# Mutating a nanobody against a DUF4333 domain-containing protein

A histidine lies at the heart of the binding site on this DUF4333 domain-containing protein from Nocardiaceae, offering its backbone for hydrogen bonding from a strand beside a helix. The binder is a 116-residue nanobody.

Target sequence: MRARPVTPSTALTGGIAEIACENAIEDQLKAPSTADFPDTNSKRISGGAFDVRGIVDSENAFGGTVRNYFGCTVAPAGYDKHRVTVNELTNN

Starting nanobody: EVQLQASGGGLVQAGGSLRLSCAASRSIPDIRRSGWYRQAPGKQRELVASINSGGIISYPDSVKGRFAISRDNAENTVYLQMNSLKPEDTAVYYCNTFTLERDDFWGQGTQVTVSS

Predicted starting complex, target first:
Amino acid sequence: MRARPVTPSTALTGGIAEIACENAIEDQLKAPSTADFPDTNSKRISGGAFDVRGIVDSENAFGGTVRNYFGCTVAPAGYDKHRVTVNELTNN
Amino acid sequence: EVQLQASGGGLVQAGGSLRLSCAASRSIPDIRRSGWYRQAPGKQRELVASINSGGIISYPDSVKGRFAISRDNAENTVYLQMNSLKPEDTAVYYCNTFTLERDDFWGQGTQVTVSS
């Protein structure tokens, strides 16, 4: 039997998953610096991963506000590494 | 195999300065953004500085003018210079690197404590 290793301080949490997802969403926006995330939430799912969903408001090329709805899966991918998959980014 | 190591935290009096370092164990290809976040007890982790691959830097109003992020690509290191420190800056500080492949790397935290 091996002794259990000390839990790393950067283990994937809902808060970390939300940050990672928002970073991935900003990367896809036309004006990322204008992005505002009024409602980001996460739910733990199997495998230590998180389902992250929310709303992002950003400016289009003409100065108008566009609202997008987003969803990501954020999963552990190493000791202090996580992988983000963007599942949804849709506007109205 | 990439690991980020944050260092440089400590105890400092209000008005003082600290310099944090975030060293990567090896070069990270295709960096999209690097940044510093902080988390005080009972609060959510918040961004305090970011720098993207094109050198665009962002700060929240709470630290603008007092903190400066910089990057040394030859040393695989990102720095945070913190000046005019206030007690409300007390937190654990974490560095982060996000890549084009959407890998999200975090360093272990370094404690910054600012006494009045």

All structures and binding outcomes here come from prediction, not measurement. Numbering is sequential along each chain and follows no antibody scheme.

Initially, the nanobody's CDR3 loop pairs with the backbone of target His82 and Val84. Its CDR1 arginines meet acidic residues on the helix, while framework side chains cover target Ile16 and Ile19. Each round mutates the current lead, the best design so far.

## Round 1: aspartate 103 to phenylalanine

In CDR3, Asp103 forms salt bridges with target Lys81 and Arg83. With phenylalanine in its place, the binder is predicted to bind more tightly, and this variant becomes the current lead. The ring rests against target Ala77, Lys81 and Arg83, suggesting that covering the hydrocarbon stems of the basic residues is worth more than pairing with their charges.

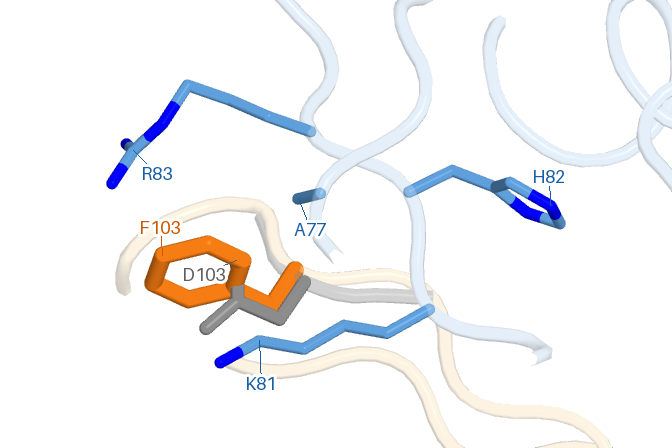
Aspartate 103 to phenylalanine, with the old side chain gray, the new one orange, and target Ala77, Lys81, His82 and Arg83 blue. Dashes in these pictures mark polar contacts in a single prediction; the text counts only contacts that most of the models share.

## Round 2: arginine 102 to lysine

Binder Arg102 pairs with the backbone of target Val84 and lies against Val84 and Val86. With lysine here, predicted binding suffers, and the current lead stands. The backbone bond survives and binder Gln3 meets target Tyr79, but the shorter side chain misses Val86, which may explain the loss.

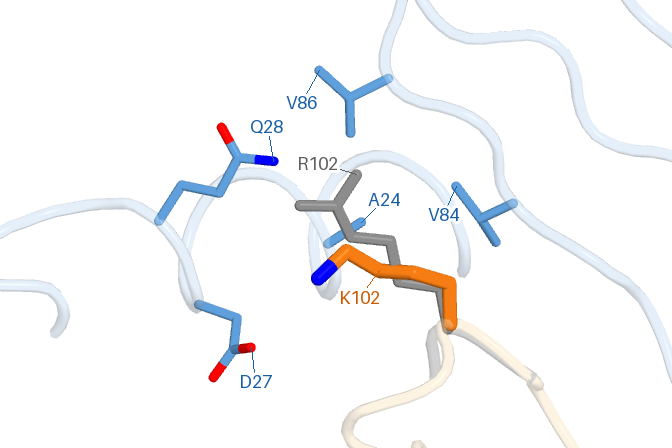
Arginine 102 to lysine, near target Val84 and Val86.

## Round 3: phenylalanine 98 to valine, aspartate 104 to tyrosine, phenylalanine 105 to valine

In CDR3, Phe98 covers target Asn23 and Ala24, Asp104 touches Ala20 and hydrogen-bonds to His82, and Phe105 leans on Lys81. After these mutations, the binder is expected to bind far more loosely. No reliable complex emerges, so no single change can be blamed.

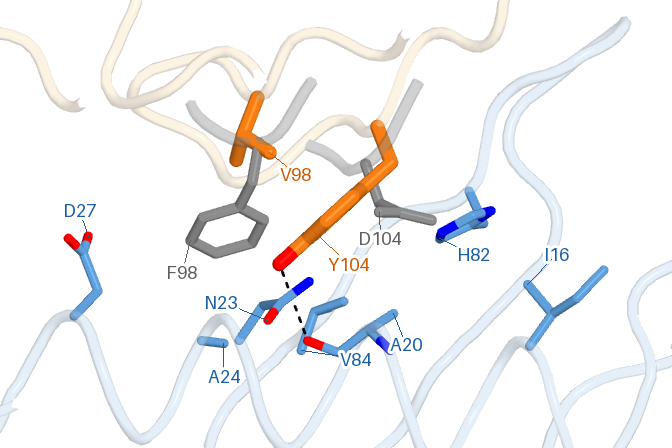
Aspartate 104 to tyrosine and phenylalanine 98 to valine, with target Ala20, Asn23, Ala24 and His82.

## Round 4: arginine 33 to valine, arginine 102 to lysine, phenylalanine 105 to proline

Arg33 of CDR1 bonds to target Asn23 and Glu26, while binder Arg102 and Phe105 contact the strand. Under these mutations, modelled binding is far worse, with no dependable placement of the nanobody. Losing the Glu26 salt bridge could contribute, as could a proline constraining CDR3 beside its backbone bonds.

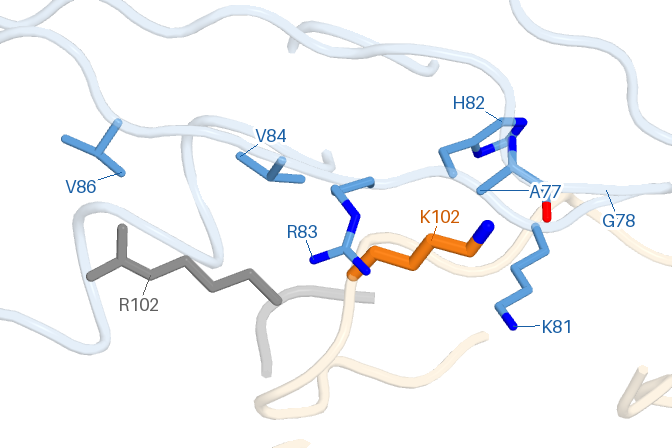
Arginine 102 to lysine, overlaid on the earlier design's pose, with target Arg83, Val84 and Val86.

## Round 5: phenylalanine 98 to glycine, phenylalanine 103 to glutamine, aspartate 104 to glutamate

Binder Phe98 sits on the helix, Phe103 sits on the strands, and Asp104 spans target Ala20 and His82. The sequence containing all three mutations is predicted to bind far more loosely. Its position on the target is uncertain, plausibly because two aromatic surfaces disappear together.

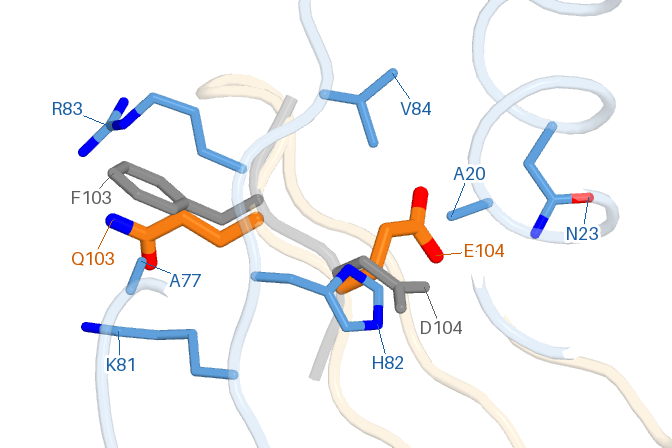
Aspartate 104 to glutamate and phenylalanine 103 to glutamine, with target Ala20, Lys81, His82 and Arg83.

## Round 6: glutamate 101 to tryptophan

Glu101 of CDR3 only grazes target Arg83. Modelling suggests that with tryptophan the binder loses affinity. The indole finds no lasting partner, although binder Tyr94 now touches target Ser9. Exposing a large hydrophobic group may be the cost.

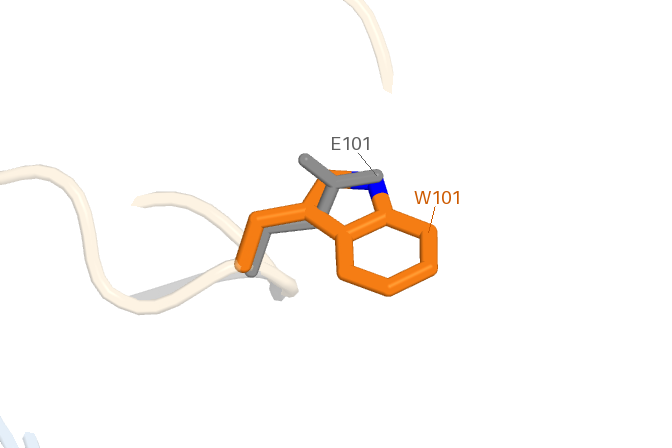
Glutamate 101 to tryptophan, with no target residue near enough to draw.

## Round 7: serine 58 to asparagine

Ser58 of CDR2 has no persistent contact with the target. With asparagine, the binder is predicted to bind more loosely. The new side chain merely brushes target Ser33, which does not explain the decline.

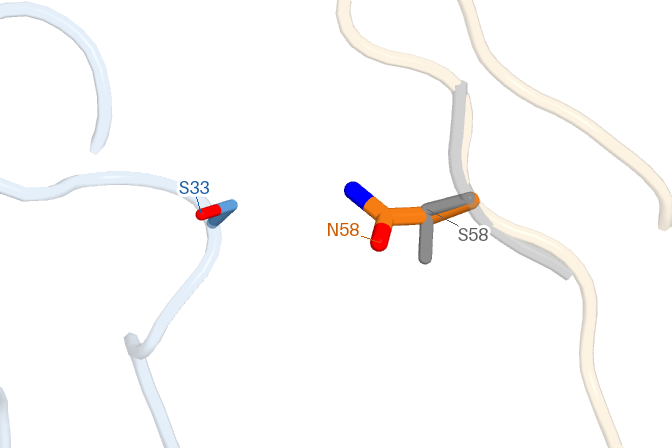
Serine 58 to asparagine, near target Ser33.

## Round 8: arginine 102 to lysine, phenylalanine 103 to tyrosine, aspartate 104 to serine

These consecutive CDR3 residues run along the target strand from Lys81 to Val86. On mutating all three, predicted binding improves greatly, giving a new current lead.

Both backbone pairings persist, Tyr103 keeps the contacts of phenylalanine, and binder Phe98 extends to target Asp27. Lys102 gives up target Val86, and Ser104 retains only its backbone bond to target His82. Since lysine alone is unfavorable, the gain probably arises from the other mutations or from the combination.

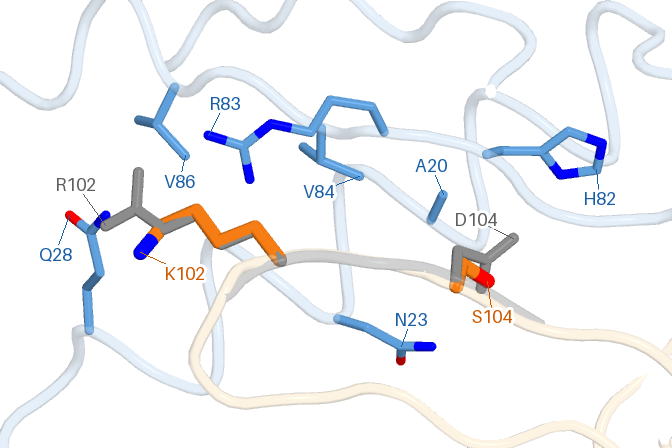
Arginine 102 to lysine and aspartate 104 to serine, with target Ala20, His82, Val84 and Val86.

## Round 9: tyrosine 103 to isoleucine

Binder Tyr103 covers target Ala77, Lys81 and Arg83. After mutation to isoleucine, the binder is expected to bind about as before, and tyrosine stays. Isoleucine reaches only Arg83, but binder Glu1 forms a salt bridge with Lys81 and binder Ile56 settles against target Ser33, perhaps compensating.

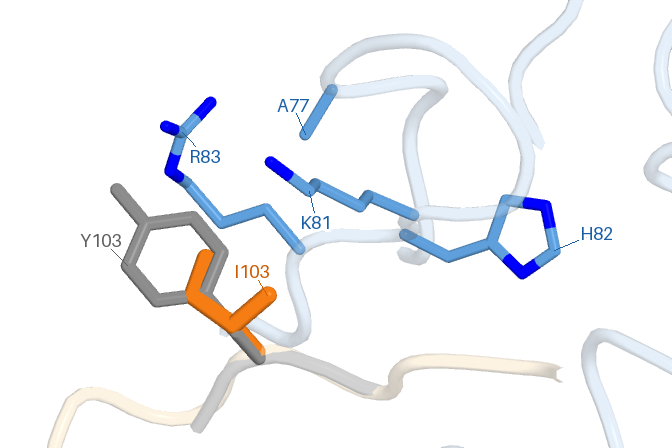
Tyrosine 103 to isoleucine, with target Ala77, Lys81 and Arg83.

## Round 10: arginine 32 to isoleucine

Arg32 of CDR1 forms a salt bridge with target Asp27. Under this mutation, computed binding is worse. Isoleucine still touches Asp27 but cannot complement its charge, the likely reason for the loss. Binder Arg33 and Phe98 also lose their packing against target Asn23 and Asp27, respectively.

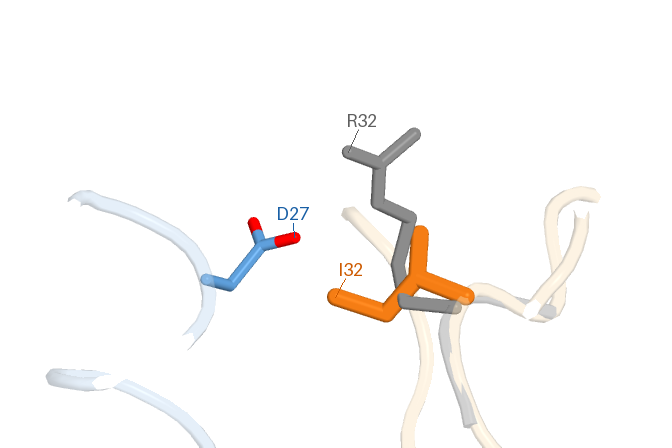
Arginine 32 to isoleucine, beside target Asp27.

## Round 11: phenylalanine 105 to methionine

Phe105, at the end of CDR3, rests on target Lys81. The sequence containing methionine is predicted to bind more tightly and becomes the current lead. Met105 keeps that contact, while neighboring Ser104 now meets target Ala20. A flexible side chain may let the loop sit closer to the helix.

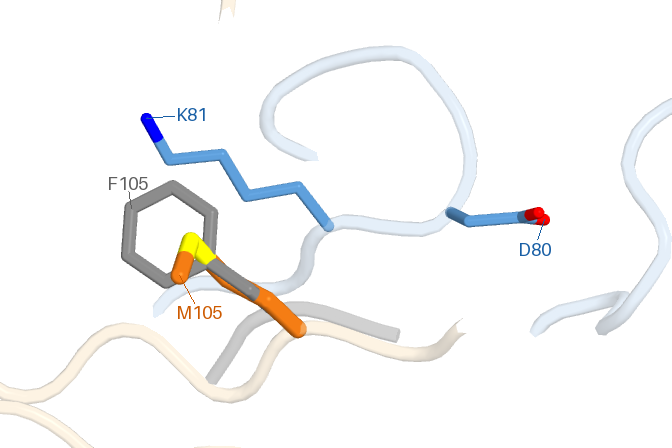
Phenylalanine 105 to methionine, with target Asp80 and Lys81.

## Round 12: tyrosine 103 to phenylalanine

This mutation removes the hydroxyl from the ring lying over target Ala77, Lys81 and Arg83. Modelling suggests that the binder roughly retains its affinity, and the current lead keeps tyrosine. Phenylalanine makes the same contacts, so the hydroxyl appears dispensable.

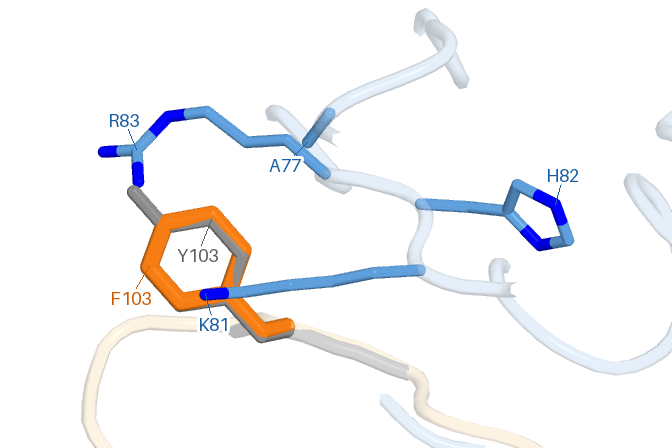
Tyrosine 103 to phenylalanine, with target Ala77, Lys81 and Arg83.

## Round 13: isoleucine 56 to leucine, phenylalanine 98 to isoleucine, tyrosine 103 to glycine

Ile56 of CDR2 skims target Ser33, whereas binder Phe98 and Tyr103 lie against the helix and strands. With these mutations, the binder is predicted to bind far more loosely and adopts no trustworthy pose. Loss of both rings is a plausible cause, though no change is isolated.

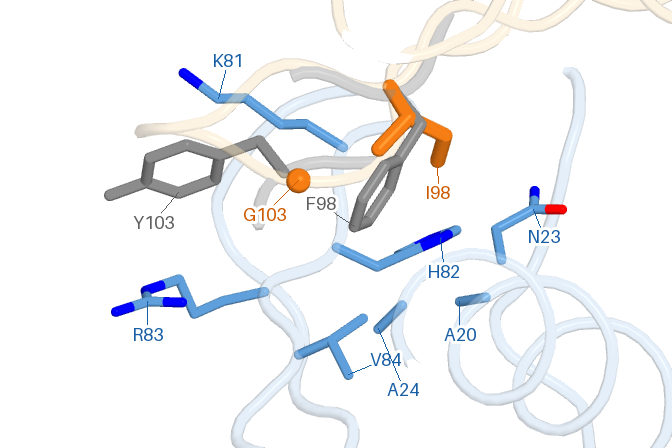
Phenylalanine 98 to isoleucine and tyrosine 103 to glycine, overlaid on the earlier design's pose, with target Asn23, Ala24, Lys81 and Arg83.

## Round 14: serine 104 to aspartate

Binder Ser104 touches target Ala20 and pairs with the His82 backbone. On restoring aspartate, predicted binding suffers. Both contacts remain and a hydrogen bond to target Asn23 appears, but it may not repay the cost of partly burying a charge. This suggests that serine contributes to the gain in round 8.

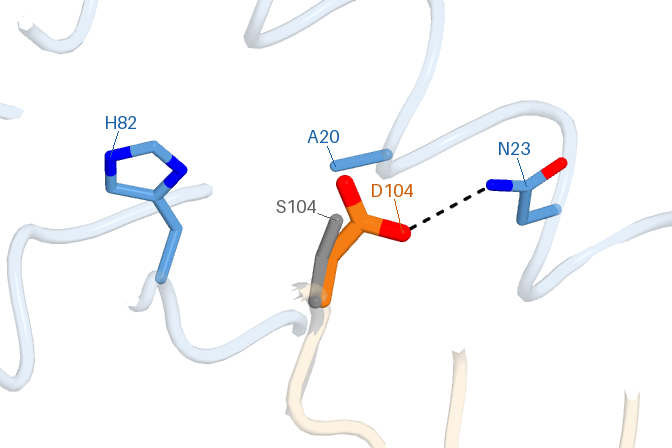
Serine 104 to aspartate, with target Ala20, Asn23 and His82.

## Round 15: arginine 32 to leucine, tyrosine 103 to phenylalanine, serine 104 to alanine

Binder Arg32 pairs with target Asp27, Tyr103 covers the strands, and Ser104 meets target Ala20 and His82. After these mutations, the binder is expected to bind far more loosely.

Leu32 loses the salt bridge and Ala104 the Ala20 contact. Binder Lys102 trades its packing on target Val84 for a salt bridge with Asp27, while Phe98 shifts from Asp27 to Val84. Because Phe103 alone is neutral, positions 32 and 104 are the likelier causes.

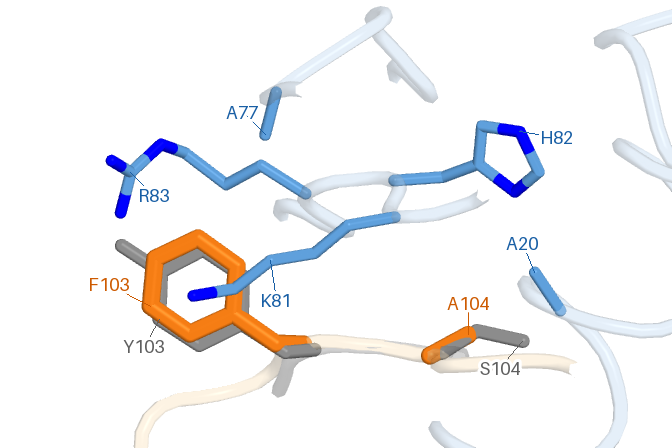
Tyrosine 103 to phenylalanine and serine 104 to alanine, with target Ala20, Lys81, His82 and Arg83.

## Round 16: isoleucine 56 to histidine, phenylalanine 98 to asparagine, lysine 102 to tyrosine

Binder Ile56 brushes target Ser33, Phe98 covers Asn23, Ala24 and Asp27, and Lys102 holds Val84. Under these mutations, modelled binding is far worse.

His56 rests on Ser33, and Tyr102 adds contacts with target Ala24 and Gln28, but Asn98 scarcely reaches Asn23. Binder Arg33 also loses its hydrogen bond to Asn23, and Ser104 leaves target Ala20. The new contacts apparently cannot replace the original hold on the helix.

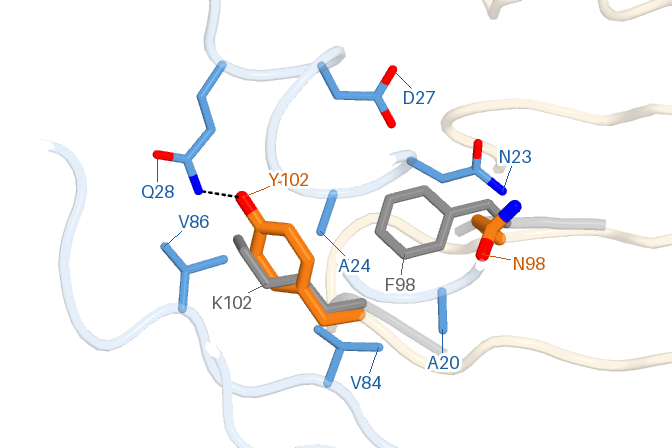
Lysine 102 to tyrosine and phenylalanine 98 to asparagine, with target Asn23, Ala24, Gln28 and Val84.

## Round 17: serine 104 to phenylalanine

Binder Ser104 occupies the space between target Ala20 and His82. The sequence containing phenylalanine is predicted to bind far more loosely. The ring contacts target Ile19, Ala20 and Asn23, but binder Lys102 loses its packing against Val84, suggesting that the bulk displaces the loop.

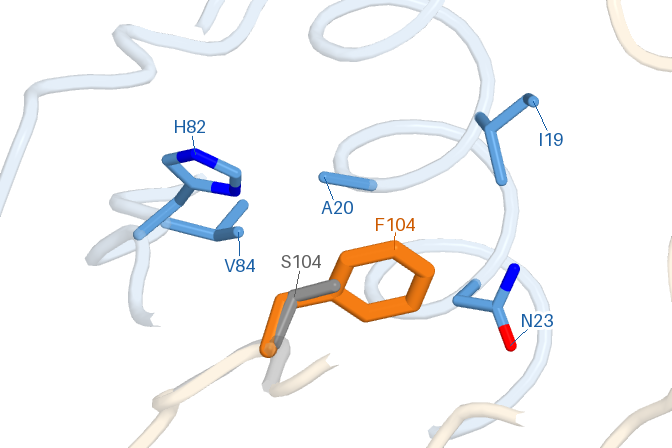
Serine 104 to phenylalanine, with target Ile19, Ala20, Asn23 and His82.

## Round 18: serine 104 to glycine

This mutation removes the binder side chain that touches target Ala20. Modelling suggests a large loss of affinity, with no well-defined complex. Glycine may leave the backbone too flexible to pair steadily with target His82.

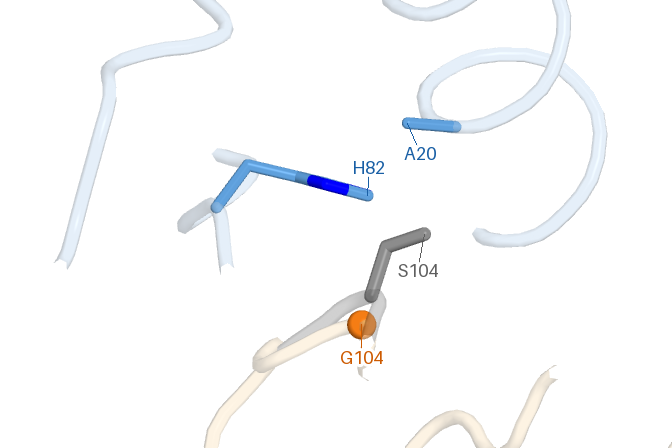
Serine 104 to glycine, with target Ala20 and His82.

## Round 19: glutamate 101 to aspartate, serine 104 to aspartate, methionine 105 to phenylalanine

Binder Glu101 has a backbone hydrogen bond to target Arg83, Ser104 meets Ala20 and His82, and Met105 lies on Lys81. With all three mutated, the binder is predicted to bind far more loosely. These contacts persist and Asp104 adds others with His82, but framework Arg45 loses its hydrogen bond to target Thr10. The penalties of reverting positions 104 and 105 probably accumulate.

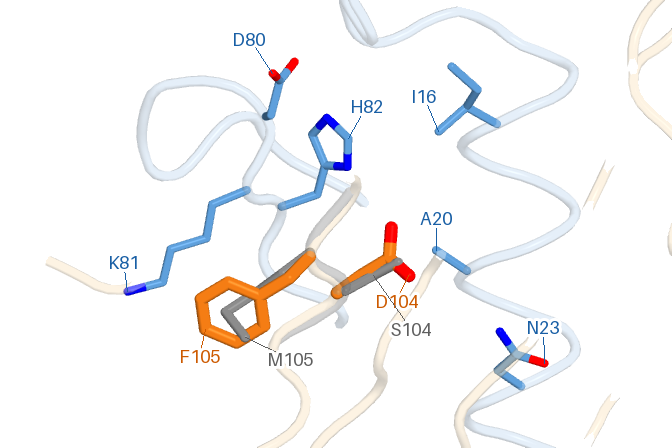
Serine 104 to aspartate and methionine 105 to phenylalanine, with target Ala20, Lys81 and His82.

## What the target asks of a binder

The best design is that of round 11, predicted to bind far more tightly than the start. It carries arginine 102 to lysine, aspartate 103 to tyrosine, aspartate 104 to serine and phenylalanine 105 to methionine.

Final nanobody: EVQLQASGGGLVQAGGSLRLSCAASRSIPDIRRSGWYRQAPGKQRELVASINSGGIISYPDSVKGRFAISRDNAENTVYLQMNSLKPEDTAVYYCNTFTLEKYSMWGQGTQVTVSS

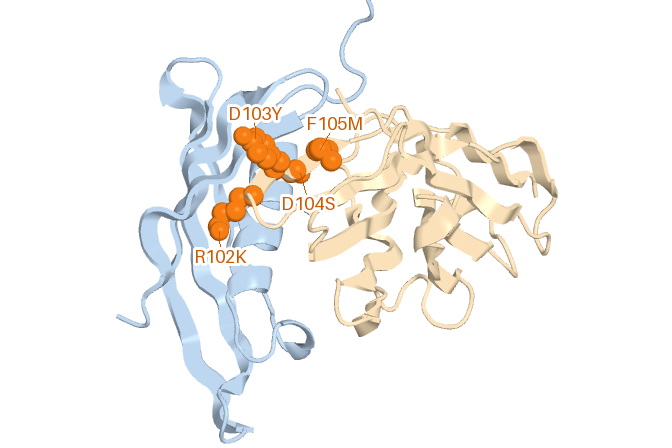
The final complex, with the target pale blue, the binder pale orange and the mutated side chains as orange spheres.

The predictions favor a CDR3 whose backbone pairs with target His82 and Val84. At binder position 104 they prefer small, polar serine to aspartate, and strongly to phenylalanine or glycine. Position 103 suits a sizeable hydrophobic side chain, with tyrosine, phenylalanine and isoleucine comparable, and position 105 suits methionine over phenylalanine. Lys102 is accommodated but shows no benefit alone.

Against the helix, the favored designs keep binder Arg32 and Arg33 opposite target Asp27 and Glu26, with aromatic Phe98 alongside, although only Arg32 is tested singly. Framework Tyr37, Arg45 and Trp106, never mutated, cover target Ile16 and Ile19. The predictions discourage removing the charge at 32, placing tryptophan at 101 or asparagine at 58, and stripping several CDR3 rings at once.